# Editing a nanobody against a Hyphomicrobiales plasmid stabilization protein

A phenylalanine on one of the target's helices is the most distinctive residue of this site, offering a broad hydrophobic ring with a leucine, an isoleucine and several arginines in the surrounding surface. The target was a plasmid stabilization protein from Hyphomicrobiales, and the binder was a 115-residue nanobody. All structures and binding effects here were computed rather than measured.

Target sequence: MRAVVFTHHARSDLRRIMRFIARRSRSKALAETFIAAALARCHRMAVRATEVGRPRPDLGPGYRSLPFGRYLIIHCYEPDRLVIVRILSAYLNADPNAIRAADDDPDDA

Starting nanobody: QVQLVESGGGLVQAGGSLRLSCAASGFTSIIIIMAWYRQAPGKEREWVAAIVMVGGTTKYADSVKGRFTISRDNAKNTVYLQMNSLKPEDTAVYYCYVLSSGDYWGQGTQVTVSA

Predicted complex (target, then binder):
Amino acid sequence: MRAVVFTHHARSDLRRIMRFIARRSRSKALAETFIAAALARCHRMAVRATEVGRPRPDLGPGYRSLPFGRYLIIHCYEPDRLVIVRILSAYLNADPNAIRAADDDPDDA
Amino acid sequence: QVQLVESGGGLVQAGGSLRLSCAASGFTSIIIIMAWYRQAPGKEREWVAAIVMVGGTTKYADSVKGRFTISRDNAKNTVYLQMNSLKPEDTAVYYCYVLSSGDYWGQGTQVTVSA
């Protein structure tokens, strides 16, 4: 029903997570397995009849967060797509300004 | 203090089965992945199976796919490796691995498969 779209920052977040797991475990297989699990979760979120995750008005209208292990999937539902905005450590997700600044950085000039 | 306790190793004839357990305790951060590695004498440690703790996604090395099953019991912070149709080449020390805020290894449990 909805397509899953990852923002530039969400893709960067996934690469960071992949590198962390691959370095610590010394296994690309473990890192790939985790990333595949995260992607599968995002796709399941997109096909559900209801919007999932806690509303996050502190991040702006339409934002939601959903736990995924130690990570938090920050996302927005749109009519035709589910936009994955960030995938951040749950222990570092308290600062709305850091989340918003990362989304705006490339072109604020 | 973080502890990983493996159990369930032993001596078994080819074609037999064993079930390994790894009980994790003392973790203050959410566990990302638990996995099993093995090391045969004179060889490098190799990955065998993994489970992503959120959602339970599993993956296996080709050499064990279809014979081994990794599973978890979240209430006990324990993962299991059910090893069926064991072969002499499965003989190794099996290590539990946990990725959380850091990475952690168990002391290992010996599995010996006789012809």
């Amino acid at each position: 029903m909805r397509a899953v779209v990852f923002t530039h920052h969400a893709r960067s977040d996934l690469r960071r997570i992949m590198r962390f797991i691959a370095r610590r475990s010394r296994s690309k297989a473990l890192a790939e397995t985790f990333i595949a699990a995260a992607l599968a979760r995002c796709h399941r979120m997109a096909v559900r009849a209801t919007e999932v995750g806690r509303p996050r008005p502190d991040l702006g209208p339409g934002y939601r967060s959903l736990p995924f292990g130690r990570y938090l999937i920050i996302h927005c539902y749109e009519p035709d797509r589910l936009v994955i905005v960030r995938i951040l450590s749950a222990y570092l997700n308290a600062d709305p300004n850091a989340i918003r600044a990362a989304d705006d950085d490339p072109d604020d000039a | 203090q973080v502890q990983l306790v493996e159990s369930g190793g032993g001596l078994v004839q080819a074609g037999g089965s064993l079930r390994l357990s790894c009980a994790a305790s003392g973790f203050t951060s959410i566990i990302i992945i638990m996995a099993w590695y093995r090391q045969a004498p004179g060889k490098e440690r190799e990955w065998v199976a993994a489970i992503v703790m959120v959602g339970g996604t599993t993956k296996y090395a080709d050499s064990v796919k279809g014979r081994f099953t990794i599973s978890r019991d979240n209430a006990k912070n324990t993962v299991y490796l059910q090893m069926n149709s064991l072969k002499p080449e499965d003989t190794a020390v099996y290590y539990c691995y946990v990725l959380s805020s850091g990475d952690y290894w168990g002391q290992g449990t010996q599995v010996t498969v006789s012809a």

Numbering runs sequentially along each chain, without an antibody scheme. Residues belong to the binder unless marked as the target's.

At the start, I32 and V52 lay against that phenylalanine, target F34, while I33, W47, A50 and Y97 gathered around target L30. Each variant was built on the best design so far and compared with it.

## V54→D + S101→V

V54 in CDR2 rested on target F68 and G69, and S101 in CDR3 grazed target F20 and R70. The pair was predicted to help binding and was carried forward.

D54 kept the packing, hydrogen-bonded to the backbone of target G69 and formed a salt bridge with target R41. V101 made only glancing contact. An acid beside an arginine is the likelier explanation, though the edits were not separated.

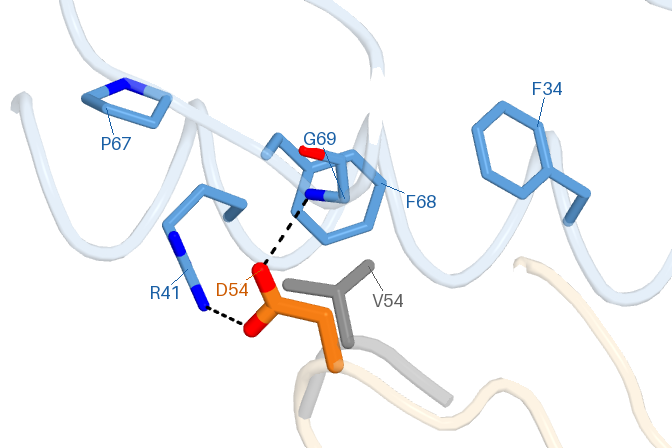
V54→D near target R41, F68 and G69, with the old side chain gray, the new one orange and target residues blue. The close-ups each come from a single predicted structure, whose polar contacts are dashed; the description keeps to bonds found in a majority of the models.

## D54→F

D54 held the salt bridge to target R41 and the hydrogen bond to target G69. The predicted outcome of phenylalanine here was a large loss, and the edit was dropped.

The ring lay against target F68, G69 and D103 but could make neither polar interaction. Hydrophobic bulk apparently did not make up for them.

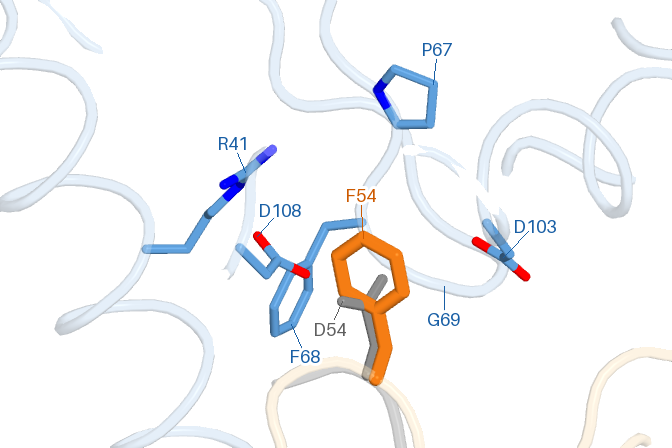
D54→F near target R41, F68, G69 and D103, with the old binder laid onto the new pose.

## I30→N

I30 in CDR1 leaned on target G69 and R70, and its backbone hydrogen-bonded to target Y91. Predicted affinity was greatly improved, making this the best design so far.

N30 had no persistent target contact. However, I32 gained target G69, V101 settled against target R70 and Y91, and D54 now paired with target R44. Removing the isoleucine may have let the loops seat better, with polar asparagine comfortable facing water.

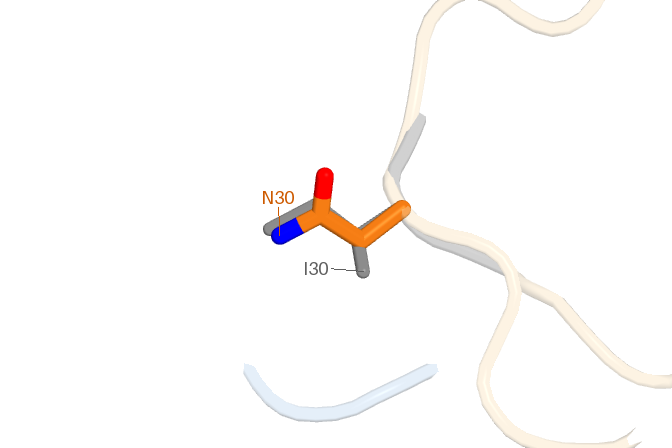
I30→N, with the old binder laid onto the new pose and no target residue close enough to draw.

## D54→P

D54 now bridged to target R44. The computed effect of proline on binding was a reduction, so aspartate stayed.

The pose shifted, P54 met target F68 and G69, and I32 lost target F68. Losing the charge probably mattered, and proline's constrained backbone may have contributed.

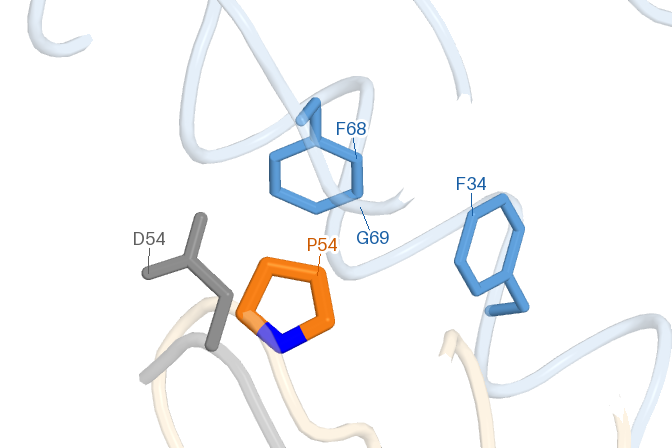
D54→P near target F34, F68 and G69, with the old binder laid onto the new pose.

## I33→S + Y97→R

I33 in CDR1 covered target T33 and F34, while Y97 in CDR3 sat on target L30. These edits were predicted to hurt binding badly and were discarded.

The variant had no reliable bound pose. Putting a small polar residue and a positive charge against a hydrophobic patch could explain that, but neither edit can be blamed alone.

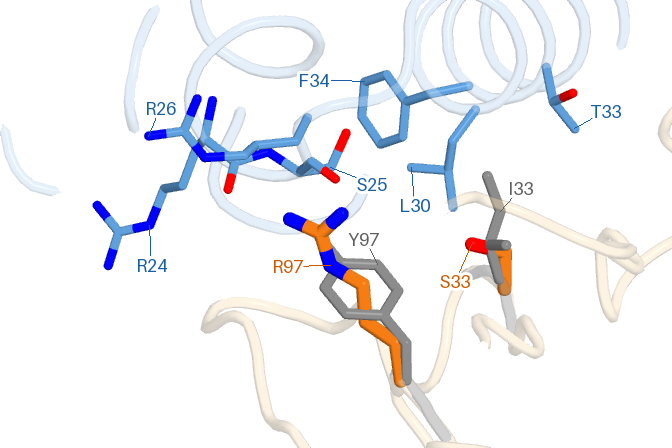
I33→S + Y97→R near target R24, L30, T33 and F34, with the variant laid onto the earlier design's pose.

## A35→E

A35, at the end of CDR1, only brushed target L30. The modelled outcome was a large loss, and alanine was retained.

Again, no convincing pose emerged. Glutamate probably needed more room than was available and would have buried a charge beside a leucine. A residue with little contact can still be hard to replace.

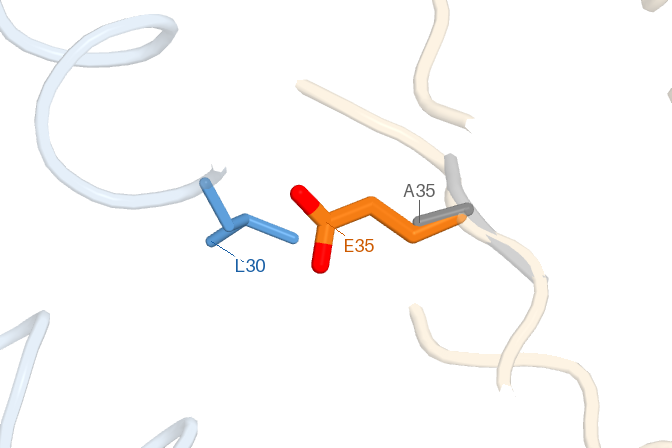
A35→E beside target L30, with the variant laid onto the earlier design's pose.

## N30→P + D54→V + V101→S + G102→D

N30 and CDR3's G102 had no lasting contacts, D54 paired with target R44, and V101 lay on target R70 and Y91. Predicted affinity was severely compromised, and the set was rejected.

In a shifted pose, P30 touched target G69 and R70, and D102 formed a salt bridge with target R24. V54 returned to target F68 and G69 without a charge partner, and S101 made only faint contact. Undoing both edits of the first variant plausibly outweighed the new bridge.

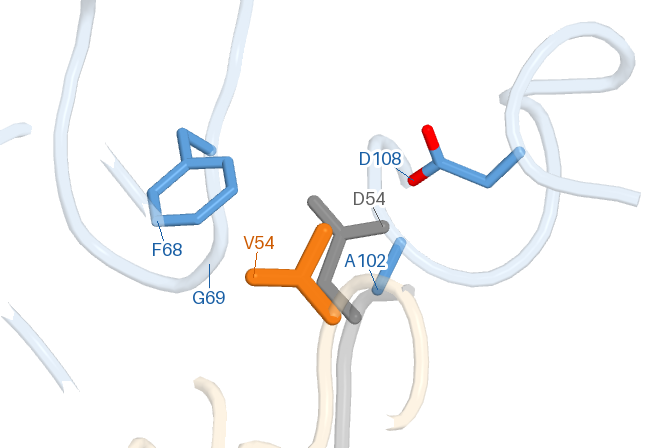
D54→V near target F68 and G69, with the old binder laid onto the new pose.

## V52→I + S100→D

V52 in CDR2 touched target A37, and S100 in CDR3 skimmed target G69 and R70. The predicted effect on binding was a steep reduction, so neither edit was kept.

I52 added target T33, and the backbone of D100 hydrogen-bonded to target R70. Meanwhile, V101 lost target R70 and framework W47 lost target S27. These modest changes do not clearly explain so large a drop.

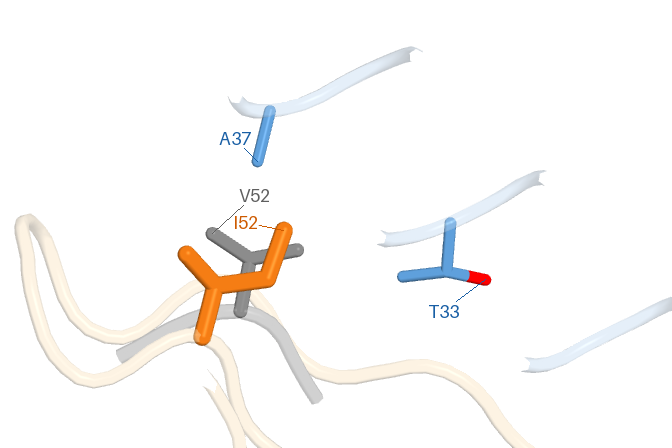
V52→I beside target T33 and A37.

## D103→Y

D103 in CDR3 lay against target R24 and formed a salt bridge with it. Tyrosine was predicted to neither help nor hurt binding appreciably, and the best design so far stood.

Y103 spread over target F20, R24 and R70. Aromatic packing seems to have roughly replaced the charge pair, suggesting that this bridge was dispensable.

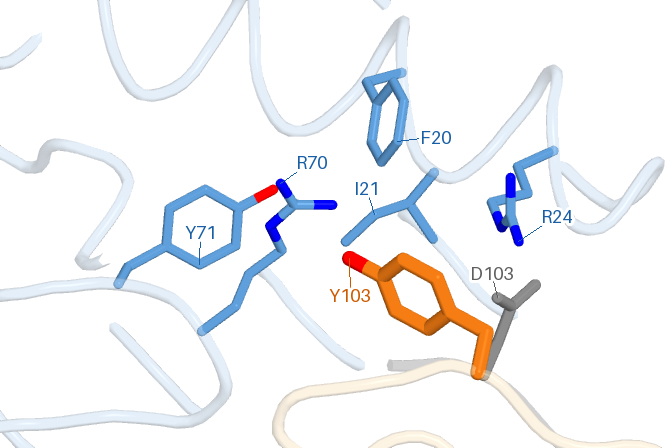
D103→Y near target F20, R24 and R70.

## I32→P

I32 in CDR1 nestled against target F34, F68 and G69. The computed binding outcome was a large loss, and isoleucine stayed.

P32 touched the same residues, but framework Y37 lost target S27 and V101 lost target R70. Proline may have filled the space less well or distorted the loop, since sharing neighbors does not guarantee the same fit.

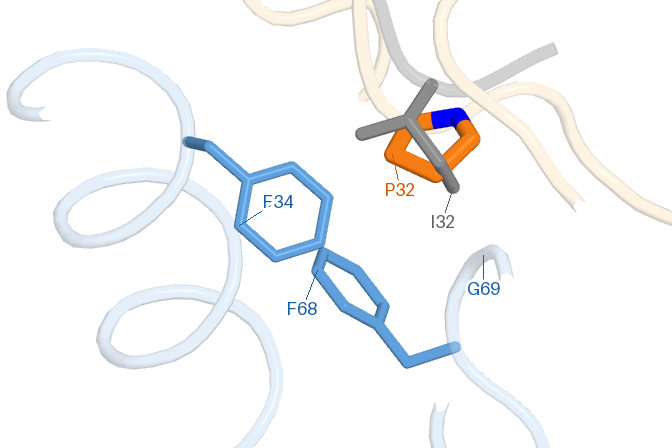
I32→P against target F34, F68 and G69.

## A50→N + S100→G + G102→D + D103→A

A50 in CDR2 and G102 lacked steady contacts, S100 skimmed target G69 and R70, and D103 bridged to target R24. Predicted affinity was improved, and this became the best design so far.

N50 packed against target T33 and hydrogen-bonded to it, while I33 gained target L30 and Y97 gained target S25. G100 and D102 made slight contact, and A103 had no stable partner. An amide suits a threonine's hydroxyl, so N50 is a plausible contributor, but the gain belongs to the whole set.

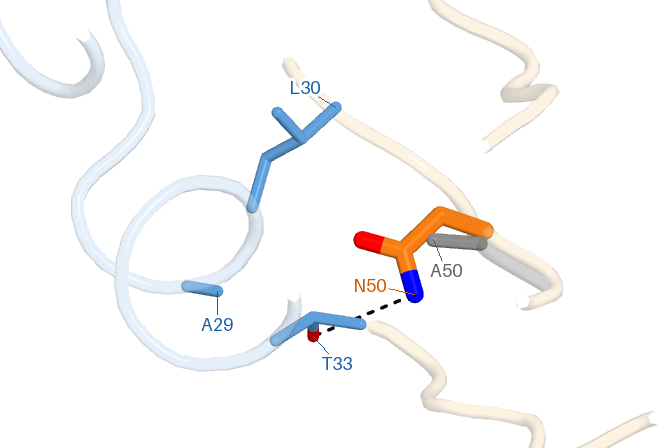
A50→N near target A29, L30 and T33.

## G100→E + V101→D

G100 grazed target G69 and R70, and V101 rested on target R70 and Y91. The expected effect on binding was a large reduction, and the pair was dropped.

D101 formed a salt bridge with target R70 and a backbone hydrogen bond to target R24, while E100 hardly engaged. Valine's packing was gone, and crowding acids next to D102 may have added repulsion and a cost for shedding water.

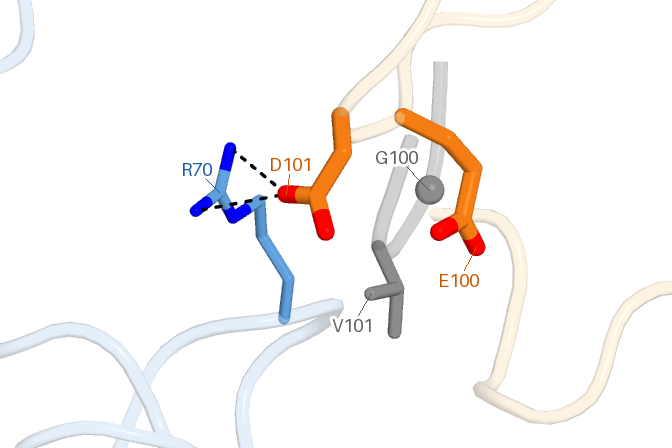
G100→E + V101→D near target R70, with the old binder laid onto the new pose.

## N50→Y + D54→S + Y97→I + G100→D

N50 bonded to target T33, D54 paired with target R44, Y97 covered target S25 and L30, and G100 lightly touched target G69 and R70. The combination was predicted to hurt binding severely and was set aside.

The nanobody docked differently, with Y50 on target A40, S54 hydrogen-bonded to target E32, D100 grazing target L39 and I97 disengaged. Removing several anchors together probably cost the earlier pose.

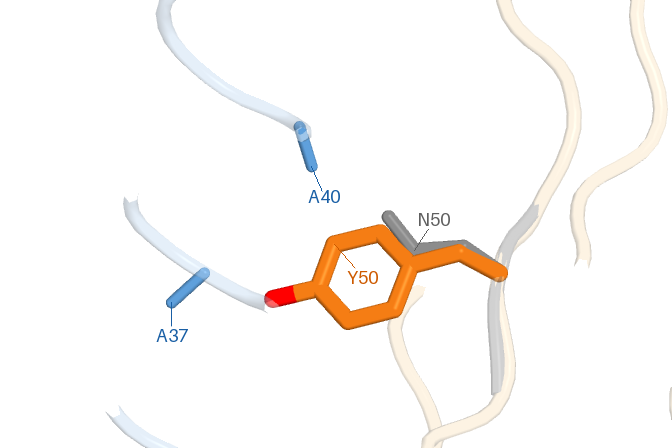
N50→Y near target A37 and A40, with the old binder laid onto the new pose.

## K59→D + Y97→V

K59 in CDR2 formed a salt bridge with target E32, and Y97 lay over target S25 and L30. The predicted outcome was a heavy loss, so both residues stayed.

The binder took another pose, where D59 just reached target R44 and V97 had no steady contact. Aspartate would be expected to repel target E32, and valine lacks tyrosine's reach. Either could have contributed.

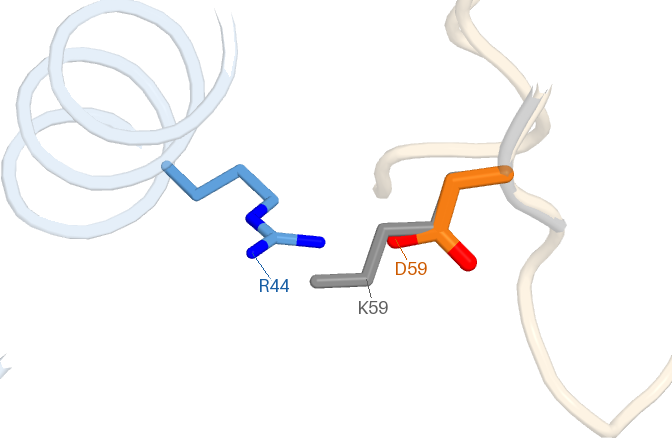
K59→D near target R44, with the old binder laid onto the new pose.

## I32→F + D102→N

I32 sat against target F34, F68 and G69, while D102 brushed target R70. Modelled affinity was badly compromised, and the variant was not kept.

N102 hydrogen-bonded to target Y91, but F32 retained only target F68. W47 also lost target L30, and V52 lost target A37. The ring may have been too bulky to seat properly, although removing the acid could also have mattered.

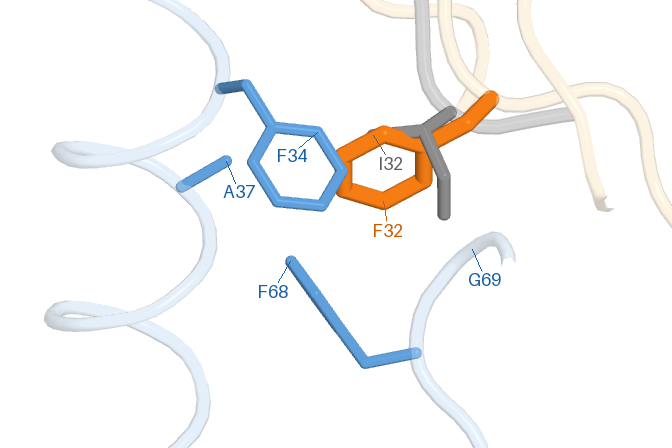
I32→F near target F34, A37, F68 and G69.

## I32→V + N50→P

I32 contacted target F34, F68 and G69, and N50 hydrogen-bonded to target T33. The predicted effect on binding was a reduction, leaving the best design so far unchanged.

The shorter V32 no longer reached target G69. P50 touched target L30 and T33 without the hydrogen bond, and W47 lost target L30. Looser packing and the missing bond probably shared the cost.

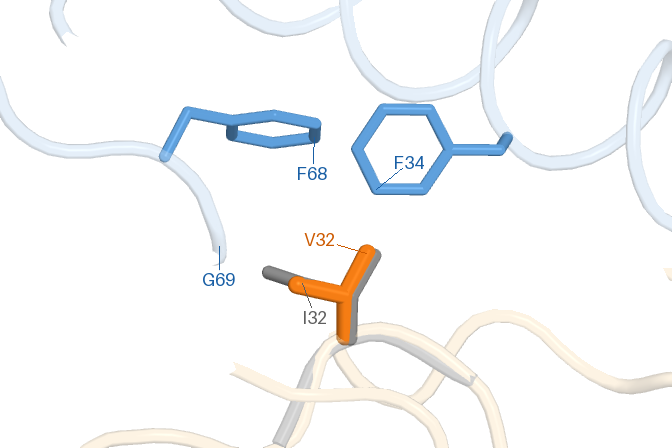
I32→V against target F34, F68 and G69.

## The final design and what the target wants

The best design overall carried I30→N + A50→N + V54→D + S100→G + S101→V + G102→D + D103→A. It was predicted to bind far better than the start, with a confidently modelled interface.

Final sequence: QVQLVESGGGLVQAGGSLRLSCAASGFTSNIIIMAWYRQAPGKEREWVANIVMDGGTTKYADSVKGRFTISRDNAKNTVYLQMNSLKPEDTAVYYCYVLGVDAYWGQGTQVTVSA

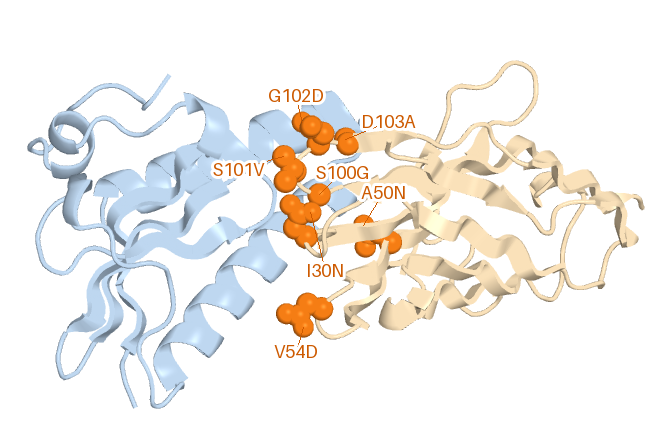
The final complex, with the target pale blue, the binder pale orange and side chains that differ from the start as orange spheres.

The predictions favor a snug hydrophobic center. I32, I33 and L99 covered target F34, while I33, Y37, W47 and Y97 surrounded target L30. Isoleucine was preferred at 32 and small alanine at 35. Every variant replacing Y97 fared much worse, though each carried other edits, and Y37, W47 and L99 were never varied.

Around that center, the models favor matched polar partners: an acid at 54 for target R44, a base at 59 for target E32 and an amide at 50 for target T33. Only position 54 among these was tested alone. They also favor valine at 52 and 101, against target A37 and target R70 and Y91 respectively, and asparagine over isoleucine at 30. Position 103 appeared tolerant.

The predictions argue against proline at 32 or 54, an aromatic ring at 54, and charge beside target L30. They also caution against adding acids simply because the target is rich in arginine, since variants with an acid at 100 or 101 all did poorly, even when a new salt bridge formed.